Student: The target is L-rhamnose mutarotase from Paenibacillus: MITMKLRVATLHPDKIDEYERLHNEIPEMNIKHIREAGYAKLQIFRQGLQLMMYLEWDSTTEIPDRFVDEEVEAAWHRLTEPCFSRTWEEVPMIFSLDQPRINGYVVF

The starting minibinder is: QKEKKLSKKERKKVRKRLKKKLKKIAKKAAKKGGVEEARLAYEQVEKLKKKLSPAERQELLRILIRQGFGFDFMPLSVALSGFSQ

Here is the predicted structure of the unmutated complex.
């Protein structure tokens, strides 16, 4: 089952370069944690100070008994925390081409 | 000490209990809003971890990452929004 989400956040103006550097240098263990949790896609886009994170979770690729390195996760939170003037908020989806329909009506 | 693995049934039960605790933490933290909400949530999650076995802590971390709580610093209520149980 595929689940799609969009989240938005706002950077401090003096943290743009640092935020991008952090994600360009993200440790492989953080990537492994994300992949093994079932995320098929995770993209972060920036326009000015606004960040937009698109998430696509695929239940078939989740590894249920995966190992998570707690200190790696904690370090990532400490590095990213100072970057935000407004941290992530979920943005509701108002349309999906992938939404199944029967006789023109949306099927949930 | 040697890590004790949870069975599939035990993991499901632990996951259910931990999700309930996380929802309570998120509700309490949501009173703050914004960055302070996220800080309080992380503090409360750390307190929860101290009460858990190593296997239970792993299950907690898996839940948090699955919901996106571990990617970047964010409020727990946002990470838990749209929880599919």
């Amino acid at each position: 089952m595929i689940t799609m989400k969009l989240r938005v956040a706002t950077l401090h103006p003096d943290k743009i370069d640092e935020y991008e550097r952090l994600h360009n240098e993200i440790p492989e263990m953080n990537i492994k944690h994300i992949r093994e949790a079932g995320y098929a896609k995770l993209q972060i886009f920036r326009q000015g100070l606004q960040l937009m994170m698109y998430l696509e979770w695929d239940s078939t690729t989740e590894i249920p008994d995966r190992f998570v390195d707690e200190e790696v996760e904690a370090a990532w939170h400490r590095l990213t925390e100072p970057c935000f003037s407004r941290t992530w908020e979920e943005v509701p989806m108002i349309f999906s081409l992938d939404q199944p329909r029967i006789n023109g009506y949306v099927v949930f | 000490q040697k890590e004790k693995k949870l069975s599939k049934k035990e993991r499901k039960k632990v996951r259910k209990r931990l999700k309930k605790k996380l929802k309570k933490i998120a509700k309490k933290a949501a009173k703050k809003g914004g960055v302070e909400e996220a800080r309080l949530a992380y503090e409360q999650v750390e307190k929860l971890k101290k009460k858990l076995s190593p296997a239970e802590r792993q299950e907690l971390l898996r839940i948090l990452i699955r919901q996106g709580f571990g990617f970047d610093f964010m409020p727990l209520s946002v990470a838990l929004s749209g929880f599919s149980q």

All structures and binding changes here are computed predictions, not observations.

Are the replacements Q58V, L61I and G70T favourable or unfavourable for binding?

Tutor: Neither; the prediction looks neutral. Binder V58 loses glutamine's hydrogen bond to the backbone of target V68 and its contact with F67. I61 lies against target V68 and E70, as leucine does. In the binder's loop, T70 trades a backbone hydrogen bond to target H77 for a bond to E73. Gains and losses may cancel, and the starting design remains the current lead.

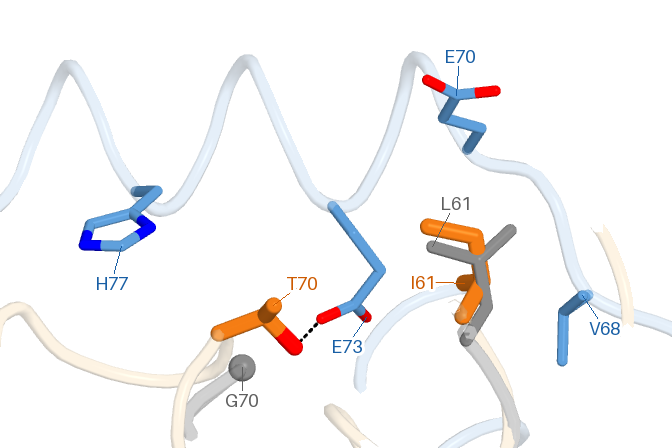
G70T and L61I near target V68, E70, E73 and H77, with old side chains gray, new ones orange and target residues blue. Each close-up shows one of several predicted models, with close polar atoms joined by dashes; the text follows the consensus of the predictions, so the two can differ.

Student: What is the predicted consequence of R62M with S81G for target engagement?

Tutor: Probably far weaker engagement. In the current lead, binder R62 hydrogen-bonds to the backbone of target D65 and R66, and binder S81 to target E90. Neither methionine nor glycine offers such side-chain bonds, and glycine can destabilise a helix. This variant cannot be placed reliably on the target, so its new contacts are unknown.

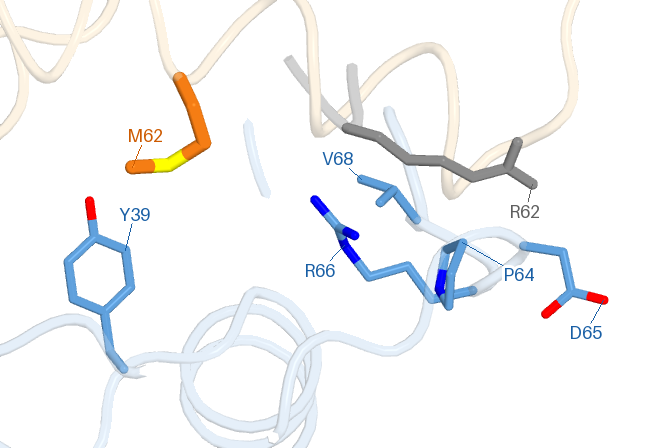
R62M laid onto the earlier design's pose, near target P64, D65 and R66.

Student: What do Q58K and Q67A do to the interaction?

Tutor: Nothing notable; the modelled interaction holds. Binder K58 rests against target V68 without the original hydrogen bond. Position 67 bonds to target R7 through its backbone, which alanine can also do. The current lead stays.

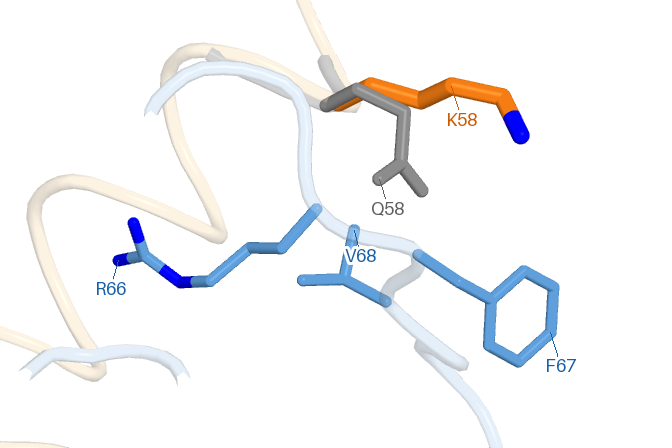
Q58K near target R66, F67 and V68.

Student: Is Q58F deleterious to binding?

Tutor: Yes, it is predicted to be deleterious. The ring only grazes target V68. Binder R39 also loses its salt bridge to target E81, and binder Y42 leaves H77. The variants with valine or lysine at 58 tolerate losing glutamine's hydrogen bond, so I suspect the bulky ring shifts the fit.

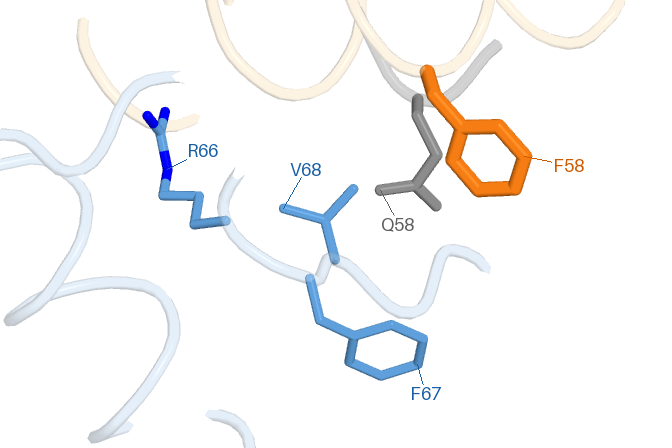
Q58F near target R66, F67 and V68.

Student: Are I65F, F71L and M74I together favourable or unfavourable?

Tutor: Neither; they are modelled as neutral. Binder F65 keeps target H33 and E73, exchanging V68 for I34 and A37. L71 keeps target I34 and L42 and gains Y39, but loses M53 and a backbone bond to W76. I74 adds target R7 and M53 to its W88 contact. These patches seem to accept different hydrophobic shapes, but the current lead stays.

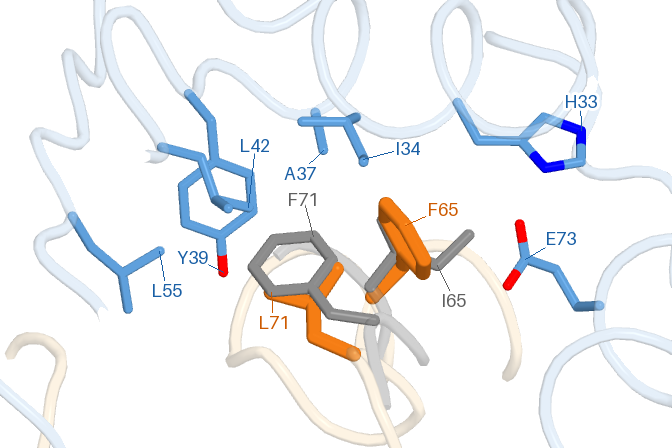
F71L and I65F near target H33, I34, A37, Y39 and L42.

Student: What should I expect of Q67A with G82S?

Tutor: Probably stronger engagement, and this becomes the current lead. Binder A67 retains the backbone bond to target R7. G82 only skims target K5, whereas S82 hydrogen-bonds to R7. Binder V35 and F73 also settle against target T87, although Y42's hydrogen bond to target H77 goes. The new serine bond is a plausible cause, but no variant tests it alone.

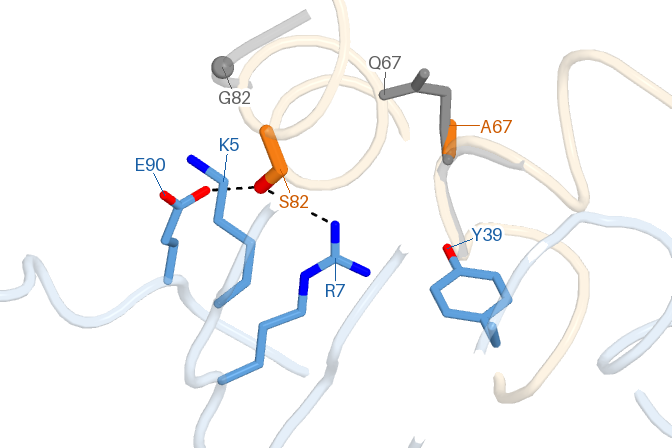
G82S and Q67A near target K5, R7, Y39 and E90.

Student: What does F83I do to the interaction?

Tutor: It tightens the predicted interaction and is carried into the current lead. Neither side chain touches the target steadily from this spot in the binder's fourth helix. Binder R66 gains a hydrogen bond to target Y39, so the benefit may be indirect.

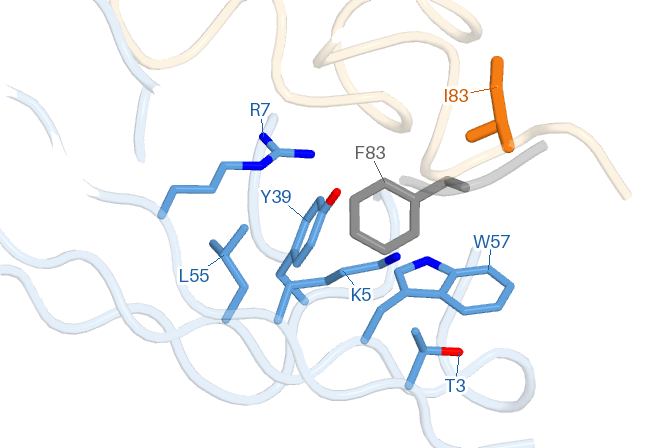
F83I with target K5, R7, Y39 and W57.

Student: Is G70Y deleterious?

Tutor: No, it is computed to be neutral. Binder G70 only brushes target E73 and W76, while tyrosine lies against E73. There seems to be room for a ring but little reward, and glycine stays.

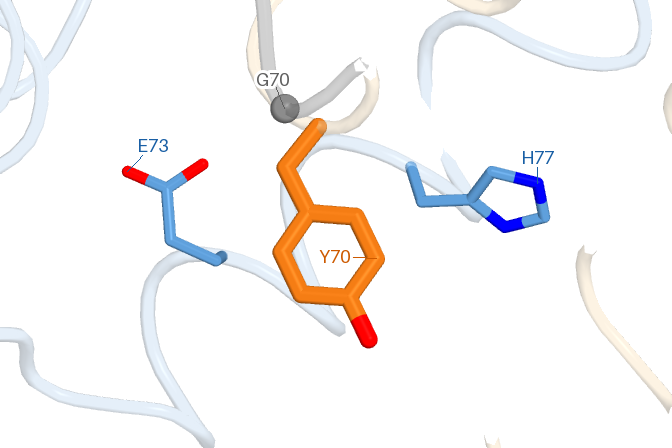
G70Y near target E73 and H77.

Student: Are Y42L and L61K favourable or unfavourable?

Tutor: Strongly unfavourable in the prediction. Binder L42 still meets target H77, and K61 still meets V68 and E70, but binder R57 loses its salt bridge to E70. Lysine may sit poorly beside nonpolar V68, and leucine may cover H77 less well than a ring. This pair cannot separate those effects.

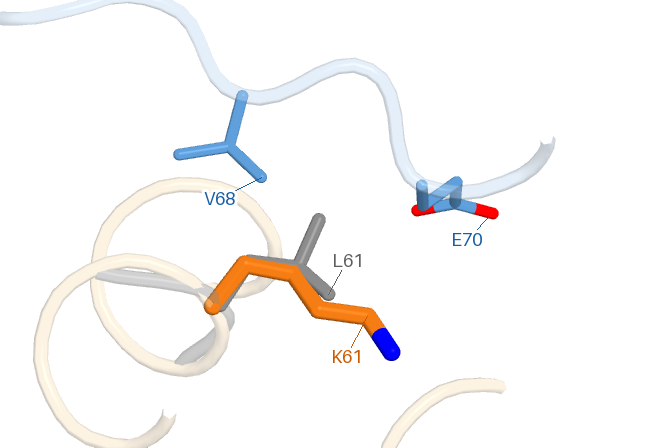
L61K near target V68 and E70.

Student: What is the likely consequence of R62D with F73Y?

Tutor: Probably much weaker engagement. Binder D62 keeps its backbone bond to target R66 but loses arginine's side-chain bonds to the D65 and R66 backbone. Aspartate cannot donate these, and it brings negative charge near target D65. Binder Y73 gains a hydrogen bond to target E81, while its backbone bonds to T80 and T87 instead of W88. I suspect position 62, though neither replacement is isolated.

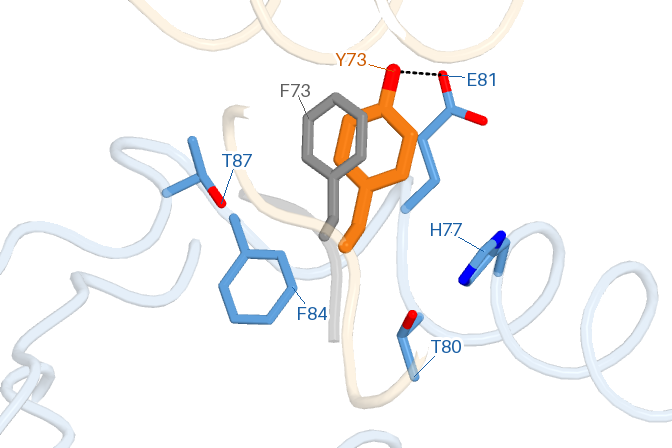
F73Y near target H77, T80, E81, F84 and T87.

Student: What do K23R, A30S and S84D do to the interaction?

Tutor: They tighten it in the model, and all three join the current lead. Binder positions 23 and 30 are in the first helix and 84 is in the tail, none steadily touching the target before or after. The contacts do not explain the gain.

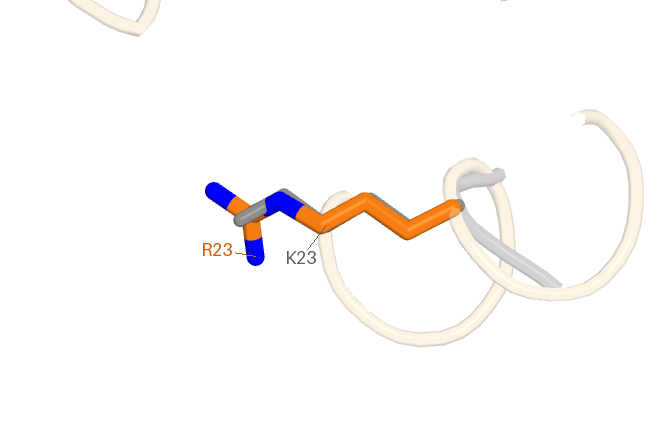
K23R, with no target residue close enough to draw.

Student: Is Y42L alone deleterious?

Tutor: Yes, the prediction is plainly worse. In the binder's second helix, tyrosine rests against target H77, which leucine scarcely reaches. Binder V35 and F73 also lose target T87. The current lead already lacks the tyrosine's hydrogen bond, so the ring's broad surface probably matters more.

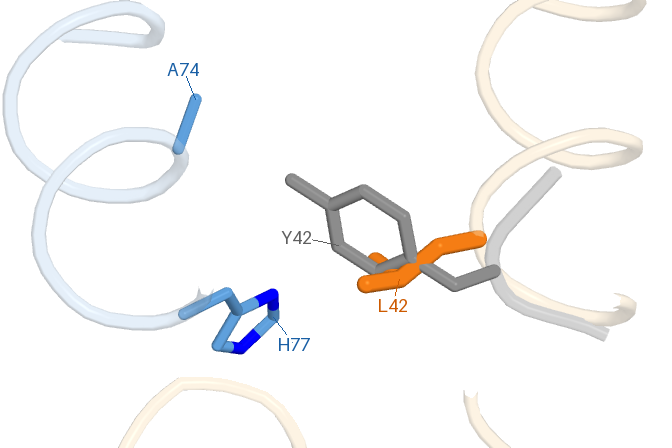
Y42L near target A74 and H77.

Student: Are K21E and K32L favourable or unfavourable?

Tutor: Neither; they look neutral in the model. Both sit in the binder's first helix without steady target contact in either form, which may explain why changing their charge matters little. Both lysines stay.

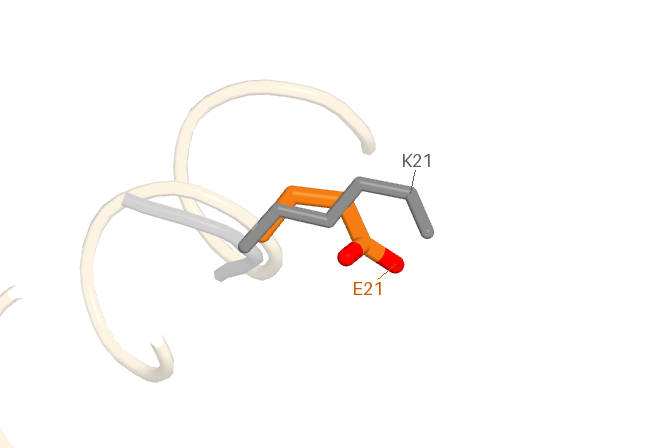
K21E, with no target residue close enough to draw.

Student: What would L61E mean for engagement?

Tutor: Probably weaker engagement. Like leucine, binder E61 lies against target V68 and E70, but it puts a negative charge beside E70's own. Repulsion is plausible, yet the variant with lysine here also fares poorly while the one with isoleucine holds. Together they suggest a preference for a nonpolar side chain.

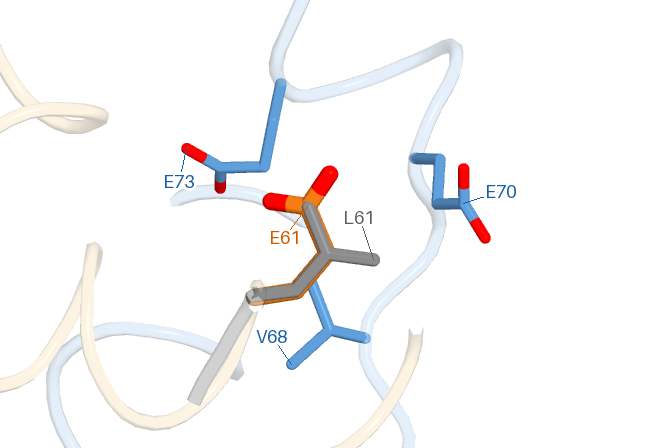
L61E near target V68, E70 and E73.

Student: What does R66P do to the interaction?

Tutor: It greatly loosens the predicted interaction. Binder R66 lies against target W57 and hydrogen-bonds to Y39 through both side chain and backbone. Proline keeps the backbone bond and touches target A37, but loses the rest. Binder F73 also loses its backbone pairing with target W88. Arginine suits aromatic neighbours, and proline may additionally distort the binder's third helix.

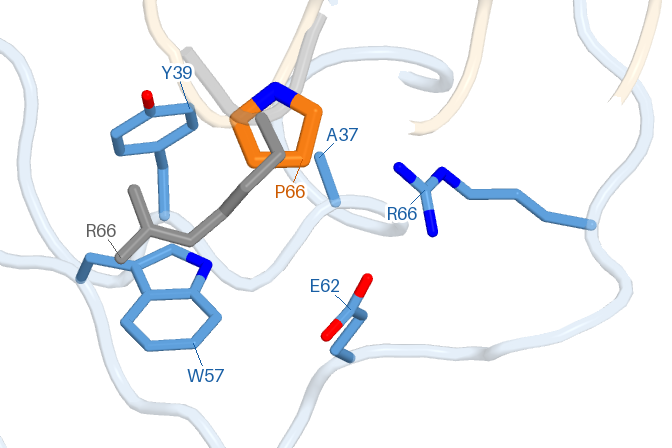
R66P near target A37, Y39 and W57.

Student: Is L40E deleterious?

Tutor: No, it is predicted to be neutral. Neither leucine nor glutamate makes steady target contact from this position in the binder's second helix. The current lead is unchanged.

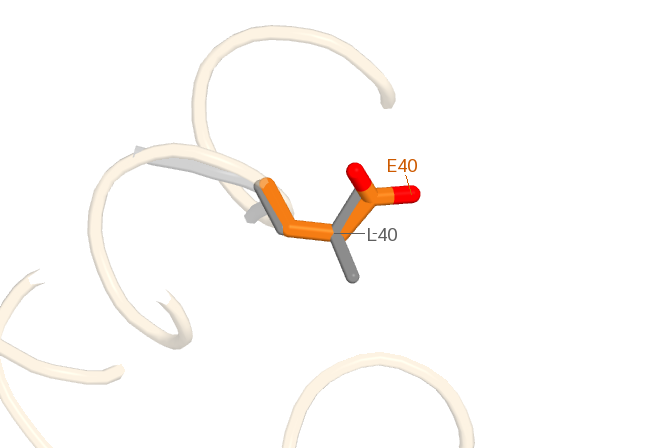
L40E, with no target residue close enough to draw.

Student: Are R15Q, K32L and S81A favourable or unfavourable?

Tutor: Neither; the computed result is about level. Binder positions 15 and 32 have no lasting target contact either way. By now binder S81 only grazes target E90, so alanine has little to lose by dropping that contact. None is kept.

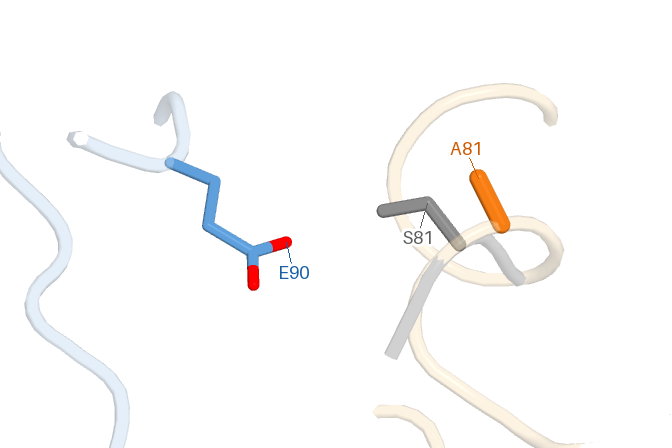
S81A near target E90.

Student: What do you predict for S81A alone?

Tutor: Probably no change in engagement. The faint contact with target E90 again disappears, suggesting that the binder's hydroxyl is dispensable in the current lead. Serine stays.

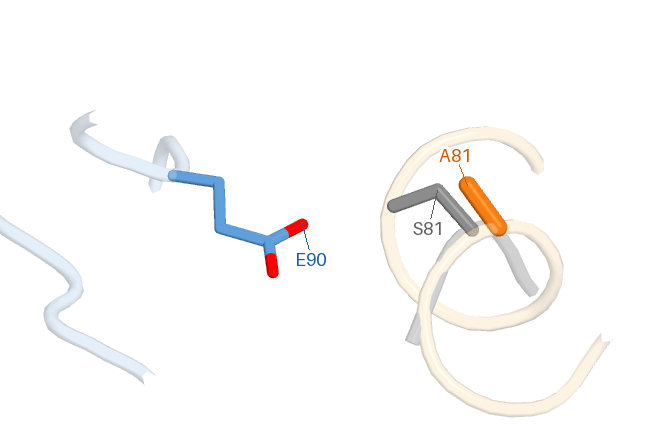
S81A near target E90.

Student: What does A41S with S81A do to the interaction?

Tutor: It loosens the modelled interaction. Binder A81 brushes target E90 much as serine does, and position 41 has no steady target contact either way. Since S81A alone is neutral, A41S is implicated. The contacts give no explanation, though serine may support the binder's second helix less well than alanine.

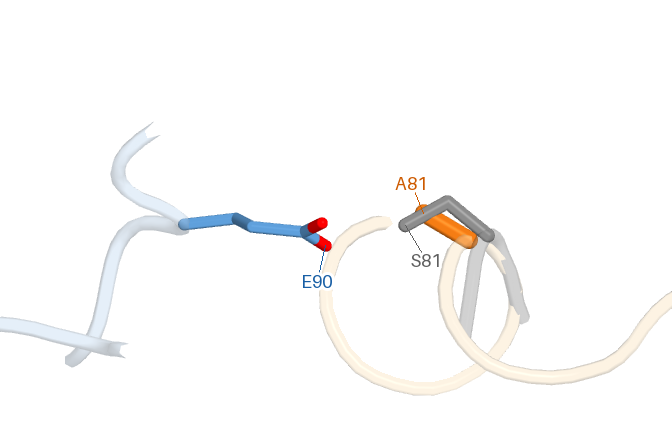
S81A near target E90.

Student: Which design is best overall?

Tutor: The one carrying K23R, A30S, Q67A, G82S, F83I and S84D. It is predicted to bind far better than the start, with a confidently modelled interface.

Its sequence is: QKEKKLSKKERKKVRKRLKKKLRKIAKKASKKGGVEEARLAYEQVEKLKKKLSPAERQELLRILIRAGFGFDFMPLSVALSSIDQ

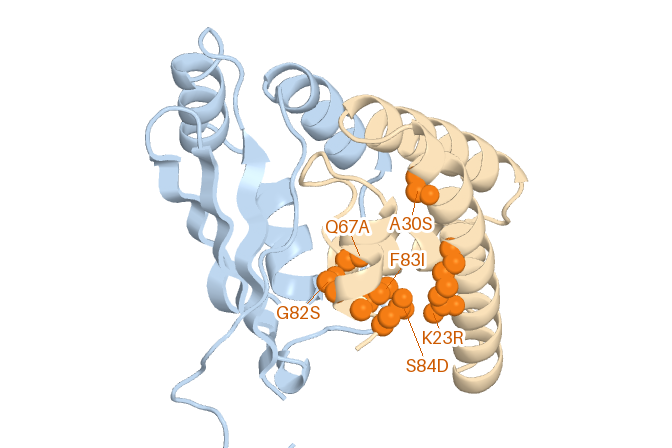
The final complex, with the target pale blue, the binder pale orange and side chains that differ from the start as orange spheres.

Student: What does this target want from a binder?

Tutor: The predictions favour arginine at binder position 66 against target Y39 and W57, and an aromatic ring at 42 against target H77. They also point to arginine at 62 for the backbone of target D65 and R66, and a nonpolar side chain at 61 beside target V68. Serine at 82 reaches target R7, and isoleucine is favoured over phenylalanine at 83.

The best design also sets hydrophobic residues at 65, 71, 73 and 74 against target H33, I34, L42, F84 and W88, with some freedom of shape at 65, 71 and 74. Binder R39 pairs with target E81, and binder K49 and R57 with target E70, though none of these three is tested by replacement.

The predictions argue against proline at 66, leucine at 42, phenylalanine at 58 and charge at 61, and less directly against losing arginine at 62 or placing serine at 41.